Redesigning an antibody Fv against the iron transporter FeoA

The target is FeoA from Burkholderiales: MNGAAAAAISLDQLPSHQWATVLDVSRPDEAEERELVLRLTEIGFVPGEVVRIVASGVPGREPLAVRLGHTTFALRRHEAALVRVLPGAAGHG

The starting binder is an antibody Fv: VH: EVKLLESGGGLVQPGGSLKLSCAASGFTFSEDLMNWVRQAPGKGLEWIGEIIPDSSIINYTPSLKDKFIISRDNAKNTLYLQMIKVRSEDTALYYCVRESMDYPGGMSWGQGTLVTVSA VL: QAVVTQESALTTSPGETVTLTCRSSTGAVANAGSANWVQEKPDHLFTGLIGGTSNRIPGVPARFSGSLIGDKAALTITGAQTEDEAIYFCALFYDTHYVFGGGTKLTVL

A model of the two together, with the target as the first chain:
């Protein structure tokens, strides 16, 4: 009945102030994106982690302020697009 | 325990300026999103704006963005609200509001500081 | 400009279940992002109750729950108590900013 469950989306498509759980980081076709994927994984975008878009710049909704654990990261949309998430999982124990 | 103490309110003439402060303790101020909210006498709540931890994003209610400047000093655990060219409708209690990043929408409120705009 | 609408007043009795609603002028609340609920008691005492539409903030009594009902956000108090007499505000997030509703005065008789 409630719309809490959703299909997996990329992090850049997550509405602000909603929580989601990281599923994975996409496998990129480009060498530059491979290095970015490694860095995203190193800072903590790994399966099971809870994330939230806490704010976005206007206009264009960029950069995205992304909360992961106790740290907030500013990501460009193309960086966030590499992270797949499942919306609506946060806050239920 | 989270504590938020607003200060700097008082009587100000129309067209004047005023800078409000909010001293924060009981949490890691530098990690949390901070907000200002106001309540005019006998009225409901009006969200003014938010500022993220590193100040790289500051958002305002669109109709208010030319009236206020939000800033923060993480070294001093202090949130600020600069009021610009105040008008009588800016008379209100001004609240510092912390949004906890550990609990979605977990807001902690200060006691408010009163700004009175009077000729 | 988005407008958030709440019942102006509701009356209930101790032990009863009461539901307060929060409607967005722009469409379904799910499209307006997360909904938050805040309680105001006398002398401007504000306490957050619900965040992210359904997440009860730690320390808030279990009788408070948040949900979506149809196009609206809802706050349900299951087994209202006399100390629940208060004004309840919802806030809806519209991409970059919150808009508060006008508040519902809940009377518990």
């Amino acid at each position: 009945m409630n719309g809490a469950a959703a299909a997996a989306i990329s992090l850049d498509q997550l509405p602000s102030h909603q929580w989601a759980t990281v599923l994975d980081v996409s496998r990129p076709d480009e060498a530059e994106e491979r290095e970015l994927v490694l860095r995203l994984t190193e800072i903590g975008f790994v399966p099971g982690e809870v994330v939230r878009i806490v704010a976005s710049g206007v206009p264009g909704r960029e950069p995205l302020a992304v909360r992961l654990g106790h740290t907030t990261f500013a990501l460009r949309r193309h960086e966030a697009a590499l992270v797949r998430v499942l919306p609506g999982a946060a806050g239920h124990g | 325990e989270v504590k938020l103490l607003e200060s700097g309110g008082g009587l100000v003439q129309p067209g004047g300026s005023l800078k409000l402060s909010c001293a924060a303790s009981g949490f890691t101020f530098s990690e949390d999103l901070m907000n200002w909210v106001r309540q005019a006498p006998g009225k409901g709540l009006e969200w003014i704006g938010e500022i993220i931890p590193d100040s790289s994003i500051i958002n305002y209610t669109p109709s208010l963005k030319d009236k206020f400047i939000i800033s923060r000093d993480n070294a001093k655990n202090t949130l600020y609200l600069q009021m610009i060219k105040v008008r009588s409708e800016d008379t209100a209690l001004y609240y510092c509001v912390r949004e906890s990043m550990d609990y979605p929408g977990g807001m902690s409120w200060g006691q408010g500081t009163l700004v009175t705009v009077s000729a | 400009q988005a407008v958030v609408t709440q019942e102006s007043a509701l009356t209930t009795s101790p032990g009863e279940t009461v539901t307060l609603t929060c409607r967005s002028s722009t469409g379904a609340v799910a499209n307006a992002g997360s909904a938050n609920w805040v309680q105001e008691k006398p002398d401007h005492l504000f306490t957050g109750l619900i965040g992210g539409t359904s997440n009860r903030i730690p320390g808030v009594p279990a009788r408070f729950s948040g949900s979506l009902i149809g196009d609206k956000a809802a706050l349900t108090i299951t087994g209202a108590q006399t100390e629940d007499e208060a004004i309840y505000f919802c806030a809806l997030f519209y991409d970059t900013h919150y808009v508060f509703g006008g508040g519902t005065k809940l009377t518990v008789l």

The site combines strand residues of FeoA, including Val50, Arg52, Val54, Ala55 and Arg67, with loops around His17, Trp19, His70 and Ala89. Numbering is sequential along each chain, and binder residues are marked VH or VL. All structures and outcomes here are computed rather than measured, so real binding may differ. Each round makes replacements in the parent sequence, the best design so far.

Round 1 changes VH aspartate 102 to asparagine and VL asparagine 55 to isoleucine. The starting Fv has no reliable placement on FeoA, so its contacts are unknown. When these replacements enter the parent sequence, predicted binding declines. The variant cannot be placed either, leaving the cause open.

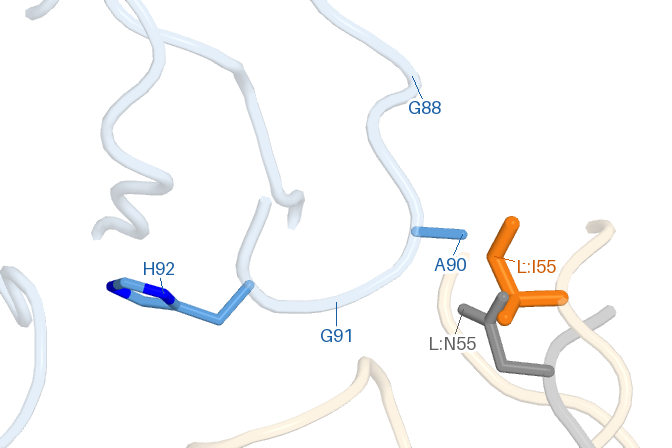
VL asparagine 55 (gray) to isoleucine (orange), with target Gly88, Ala90, Gly91 and His92 in blue. The close-ups each come from a single predicted structure, whose polar contacts are dashed; the text counts only contacts that most of the models share.

Round 2 changes VH glutamate 99 to tryptophan and VH proline 104 to isoleucine, both in CDR-H3. This variant loses predicted affinity. The loop is more hydrophobic, but no clear binding mode emerges.

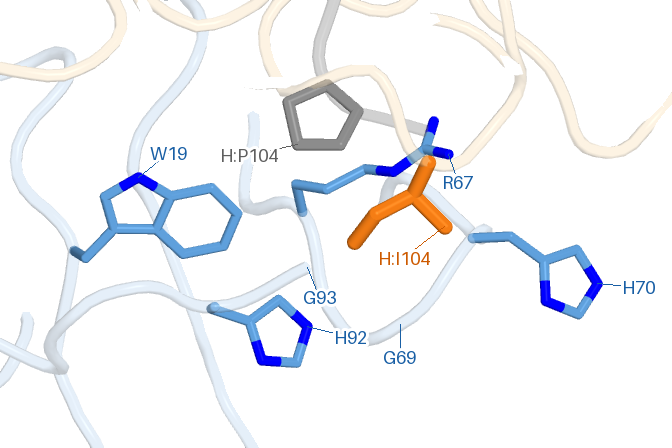
VH proline 104 to isoleucine, overlaid beside target Trp19, Arg67 and His70.

Round 3 changes VH leucine 33 to phenylalanine in CDR-H1 and VL aspartate 95 to tyrosine in CDR-L3. In modelled binding, this is a step backward. Aromatic rings often anchor interfaces, but these leave the placement uncertain.

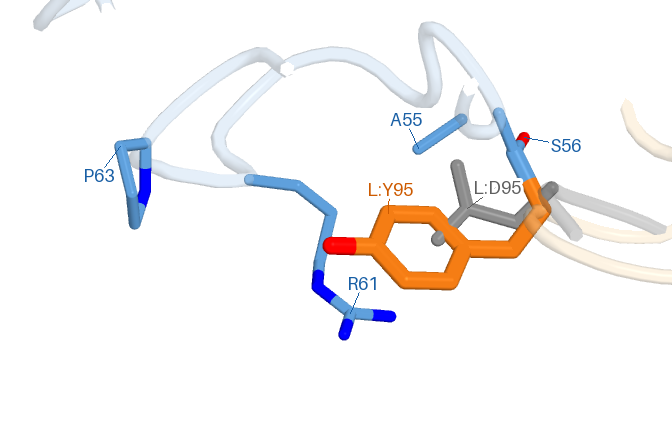
VL aspartate 95 to tyrosine, overlaid beside target Ala55, Ser56, Arg61 and Pro63.

Round 4 changes VH isoleucine 52 to leucine in CDR-H2 and VL phenylalanine 93 to leucine in CDR-L3. With both leucines introduced, computed binding weakens. There are no trustworthy contacts to explain why.

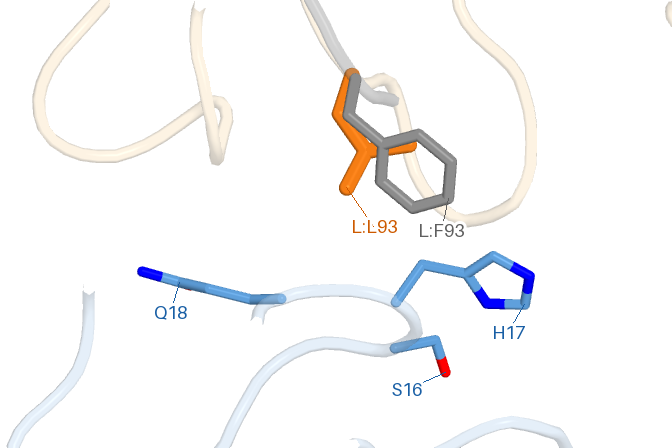
VL phenylalanine 93 to leucine, overlaid beside target Ser16, His17 and Gln18.

Round 5 changes VH glutamate 50 to arginine, reversing a charge in CDR-H2, and VL threonine 96 to isoleucine in CDR-L3. The variant is expected to lose affinity. Its position is again unresolved, and the starting Fv remains the parent sequence.

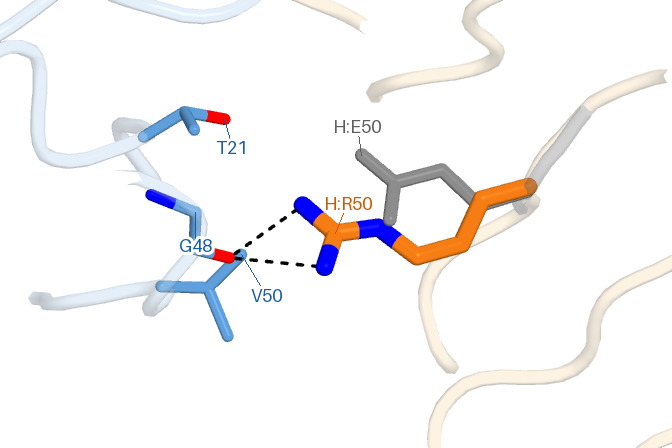
VH glutamate 50 to arginine, overlaid beside target Thr21, Gly48 and Val50.

Round 6 changes VH isoleucine 58 to threonine in CDR-H2 and VL serine 34 to aspartate in CDR-L1. For predicted binding, this is an improvement, and both replacements carry forward. The Fv now adopts a credible pose, with VL Asp34 against target His17 and VH Thr58 making no consistent contact. The aspartate may suit that polar ring, though its effect is not isolated.

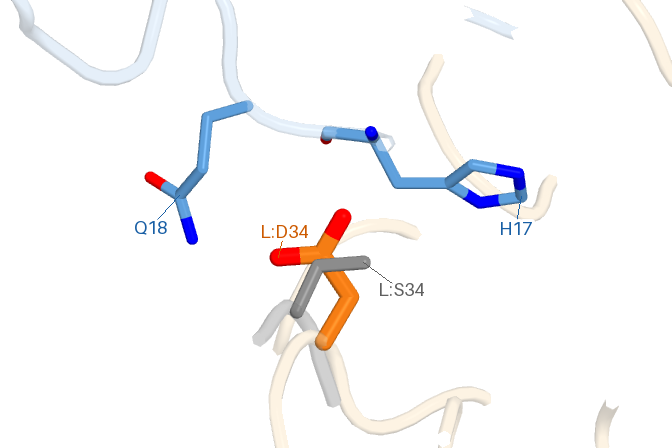
VL serine 34 to aspartate, with target His17 and Gln18.

Round 7 changes VH glutamate 31 to histidine in CDR-H1 and VH proline 104 to isoleucine. The glutamate touches target His70 and hydrogen bonds through its backbone to target Arg67, while the proline rests on target Trp19. When the pair is introduced, predicted binding falls sharply. The pose becomes uncertain. Proline's rigid ring may fit tryptophan better than a branched chain does, but either replacement could be responsible.

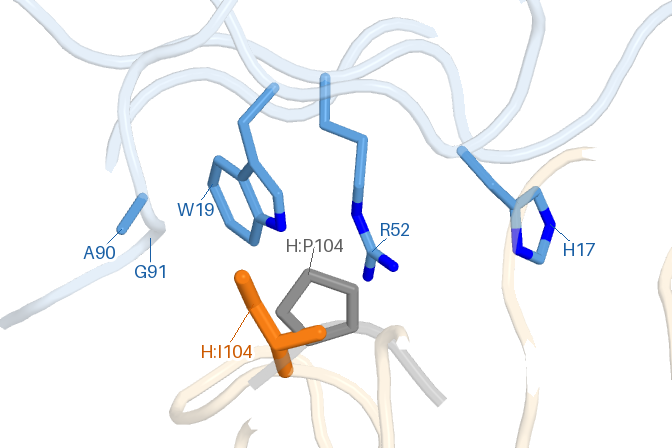
VH proline 104 to isoleucine, with target His17, Trp19 and Arg52.

Round 8 changes VH isoleucine 57 to valine and VH proline 104 to leucine. The isoleucine, in CDR-H2, lies against target Ala55, Ser56, Pro63 and Ala65, and the proline against target Trp19. This variant loses modelled affinity. It has no dependable pose, perhaps because valine covers less surface or leucine loosens CDR-H3.

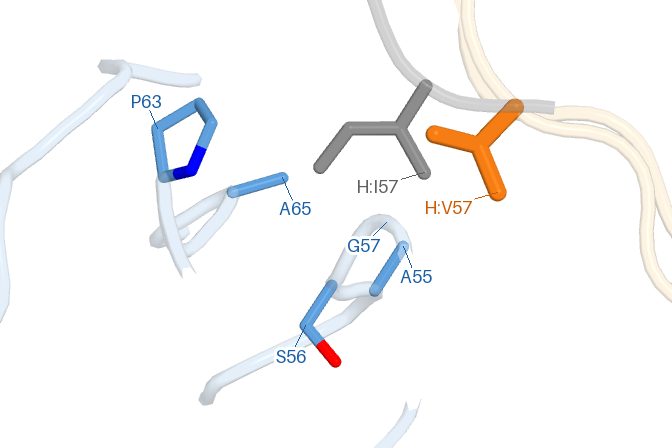
VH isoleucine 57 to valine, with target Ala55, Ser56, Pro63 and Ala65.

Round 9 changes VH isoleucine 57, on that same patch, to tyrosine, and VH aspartate 102 to leucine. The aspartate only grazes target Trp19, His70, Gly91 and His92. In computed binding, this is a setback. The placement turns unreliable, possibly because tyrosine is too bulky or leucine suits the interface edge poorly.

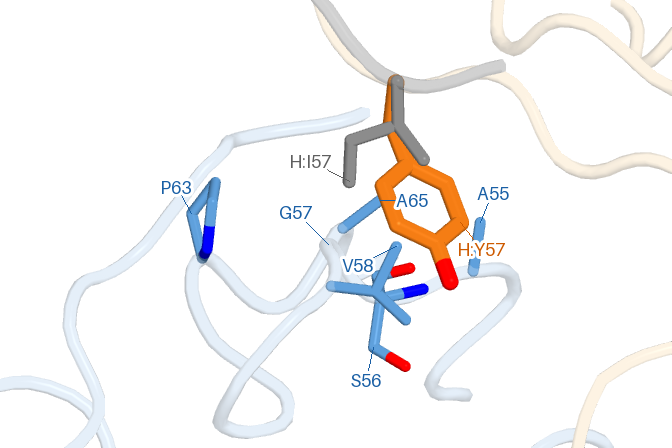
VH isoleucine 57 to tyrosine, overlaid beside target Ala55, Ser56, Pro63 and Ala65.

Round 10 changes VH tyrosine 103 to proline in CDR-H3 and VL alanine 35 to leucine in CDR-L1. The tyrosine touches target Gly91, while the alanine has no regular target partner. With these replacements, predicted binding improves greatly, and both join the parent sequence.

Neither new residue steadily touches FeoA, but the Fv shifts. VH Glu50 now meets target His17, VH Ile52 meets target Thr72, and VH Pro53 meets target Arg67. Meanwhile VH Leu33 and VH Met101 leave target Val54, and VH Ile57 leaves target Ser56. The benefit seems indirect: proline may stiffen its loop, and leucine may adjust packing within the Fv.

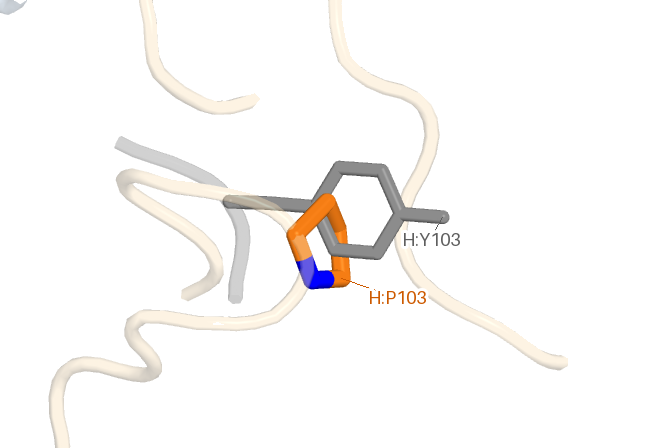
VH tyrosine 103 to proline, overlaid, with no target residue near enough to draw.

Round 11 changes VH leucine 33 to glutamine and VH aspartate 102 to serine. The leucine brushes target Arg52, and the aspartate now hydrogen bonds to target His92. The variant loses predicted affinity. VH Gln33 hydrogen bonds to target Arg52 and Arg67, and VL Asp34 gains a salt bridge to target Arg52. However, VH Ser102 has no lasting contact, VH Met101 leaves target His70, and VL Asp34 loses its hydrogen bonds to target His17 and Trp19. The new bonds apparently do not repay those losses.

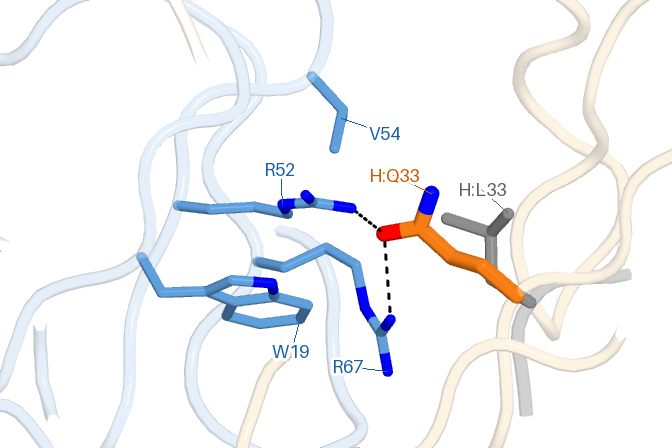
VH leucine 33 to glutamine, with target Trp19, Arg52, Val54 and Arg67.

Round 12 changes VL aspartate 95 to isoleucine and VL tyrosine 98 to valine in CDR-L3. The aspartate lightly touches target Ser16, and the tyrosine skims target His17 and Arg52. In modelled binding, this is a large step backward. No settled pose remains. Such faint contacts do not explain the drop, so these residues may instead support the loop's shape.

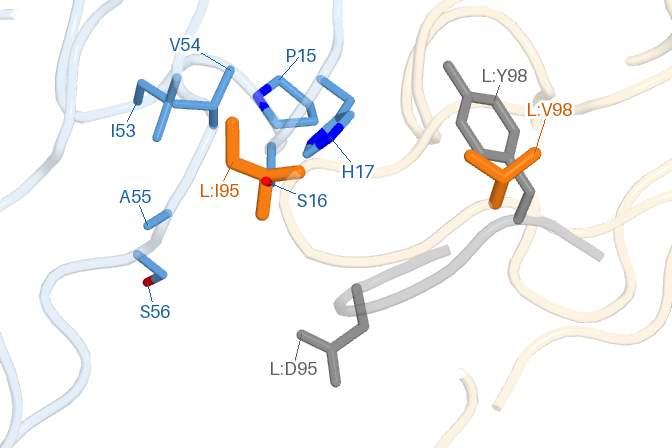
VL aspartate 95 to isoleucine and VL tyrosine 98 to valine, overlaid beside target Ser16, His17 and Val54.

Round 13 returns VH threonine 58 to isoleucine and VL aspartate 34 to serine. The threonine has no steady partner. The aspartate nestles against target His17 and Trp19, hydrogen bonding backbone to backbone with the histidine and also bonding to the tryptophan. When both are reverted, computed binding declines. VH Ile58 stays out of steady contact, and VL Ser34 keeps only the packing on target His17, suggesting that the longer, acidic side chain helps engage target Trp19.

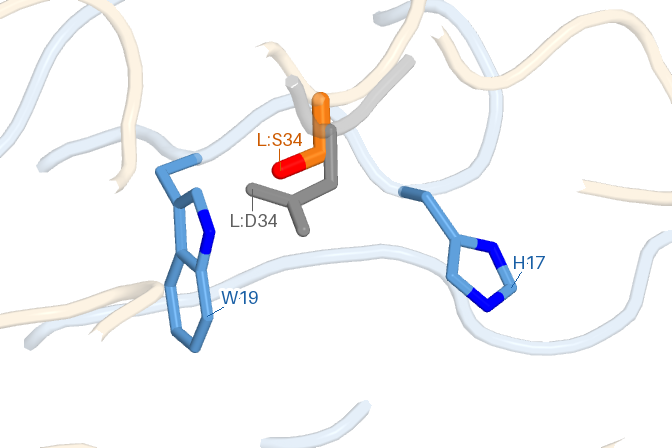
VL aspartate 34 to serine, with target His17 and Trp19.

Round 14 changes VH glutamate 99 to lysine and VH glycine 105 to serine in CDR-H3. The glutamate forms a salt bridge with target Arg52 and leans on target Trp19, which the glycine just reaches. This variant loses much of its predicted affinity. It cannot be placed reliably, plausibly because lysine brings a positive charge up to the arginine, though serine may also disturb the loop.

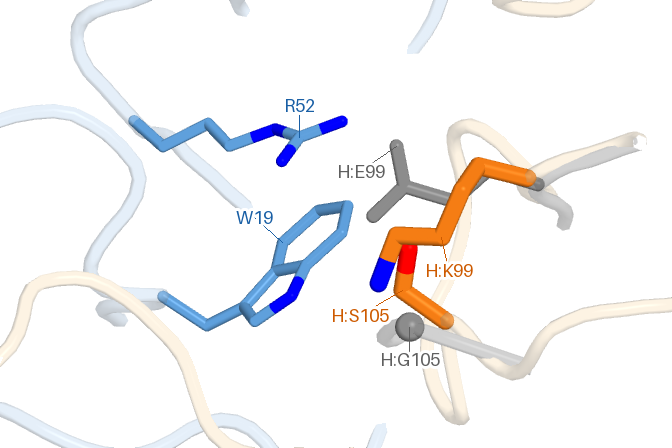
VH glutamate 99 to lysine and VH glycine 105 to serine, overlaid beside target Trp19 and Arg52.

Round 15 changes VH isoleucine 57 to tryptophan and VL aspartate 34 to leucine. The isoleucine sits on target Ala55, and the aspartate bonds to target His17 and Trp19. For expected binding, this is a major setback. The binding mode becomes unclear. Leucine's side chain cannot hydrogen bond, and tryptophan may crowd a spot that isoleucine already fills.

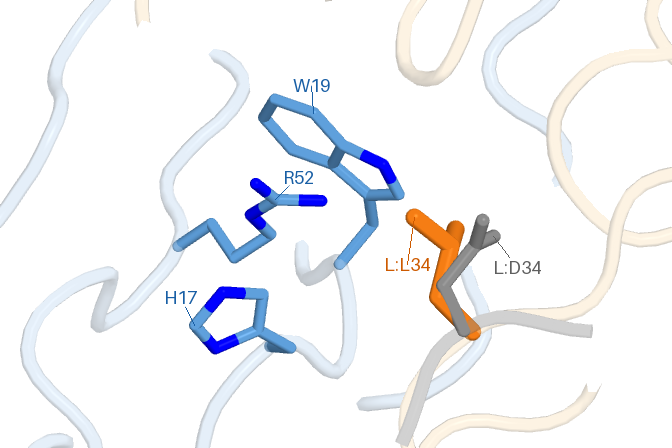
VL aspartate 34 to leucine, with target His17, Trp19 and Arg52.

Round 16 changes VL asparagine 55 to tyrosine and VL phenylalanine 93 to tyrosine. The asparagine, in CDR-L2, hydrogen bonds to the backbone of target Ala89, and the phenylalanine covers target Ser16 and His17. With the tyrosines in place, predicted binding drops steeply. VL Tyr93 keeps the same partners, but VL Tyr55 lacks the hydrogen bond and only grazes target Ala90 and Gly91. Despite new VL contacts elsewhere, VH Ile52, Met101 and Pro104 lose their packing on target Thr72, His70 and Ala89, respectively. The added bulk may unseat the wider interface.

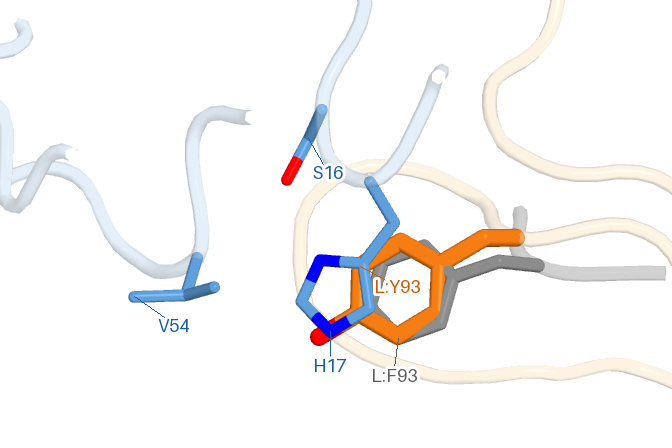
VL phenylalanine 93 to tyrosine, with target Ser16, His17 and Val54.

Round 17 changes VH glutamate 50 to tyrosine in CDR-H2 and VH glycine 105 to leucine. The glutamate touches and hydrogen bonds to target His17, while the glycine brushes target Trp19. The variant suffers a large loss of computed affinity. It docks differently, with VH Tyr50 on target Ala55 and VH Leu105 just reaching target Arg52. The earlier arrangement probably cannot accommodate one or both larger side chains.

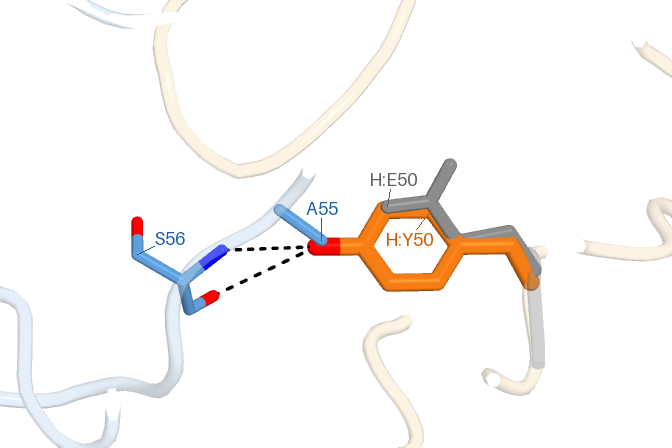
VH glutamate 50 to tyrosine, overlaid beside target Ala55 and Ser56.

Round 18 changes VL alanine 30 to serine in CDR-L1 and VL asparagine 55 to methionine. The alanine's backbone hydrogen bonds to target Gln18, and the asparagine bonds to the backbone of target Ala89. In predicted binding, this is a step down from the parent sequence. VL Ser30 keeps its bond, while VL Met55 trades hydrogen bonding for packing against target Trp19 and Ala89. Together with round 16, this suggests that a compact polar side chain suits the position better.

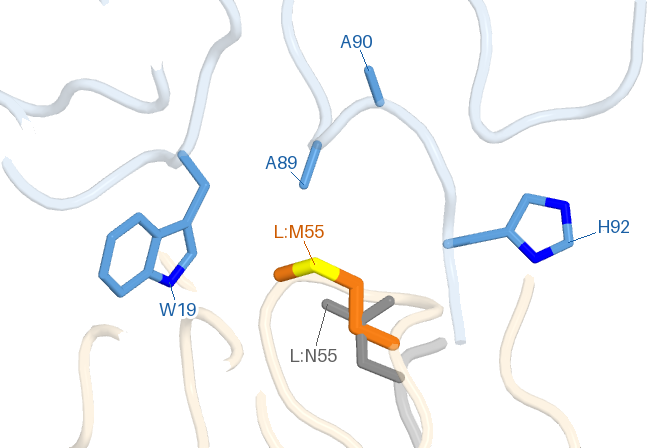
VL asparagine 55 to methionine, with target Trp19, Ala89, Ala90 and His92.

The best design overall comes from round 10. It combines VH isoleucine 58 to threonine, VH tyrosine 103 to proline, VL serine 34 to aspartate and VL alanine 35 to leucine. Its predicted binding is far better than the starting Fv's, although confidence in the modelled interface is only moderate.

Its sequence is: VH: EVKLLESGGGLVQPGGSLKLSCAASGFTFSEDLMNWVRQAPGKGLEWIGEIIPDSSITNYTPSLKDKFIISRDNAKNTLYLQMIKVRSEDTALYYCVRESMDPPGGMSWGQGTLVTVSA VL: QAVVTQESALTTSPGETVTLTCRSSTGAVANAGDLNWVQEKPDHLFTGLIGGTSNRIPGVPARFSGSLIGDKAALTITGAQTEDEAIYFCALFYDTHYVFGGGTKLTVL

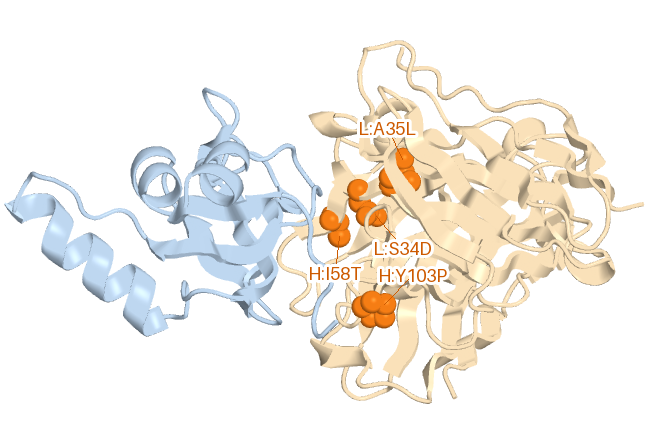
The final complex, with FeoA pale blue, the Fv pale orange and the replaced side chains as orange spheres.

The predictions favor a binder that meets target His17, Trp19 and Arg52 with acidic side chains. VL Asp34 engages the histidine and tryptophan, VH Glu50 hydrogen bonds to the histidine, and VH Glu99 pairs with the arginine. Nonpolar packing surrounds them, with VH Met101 and VH Pro104 on target Trp19, VL Phe93 on target Ser16 and His17, and VH Ile52, Pro53 and Ile57 along the target's strands. Toward FeoA's tail, the models prefer the short polar side chains of VL Asn55 and VH Asp102, which bond to target Ala89 and His92.

The predictions also favor keeping VH Pro103 and VL Leu35 together, although neither steadily touches the target. They argue against positive charge at VH 99, nonpolar side chains at VL 34 or VL 55, large rings at VH 50 or VH 57, and replacing VH Pro104, VH Gly105 or the VL Asp95 and Tyr98 pair. Because the replacements come in pairs, each preference at a single position remains an inference.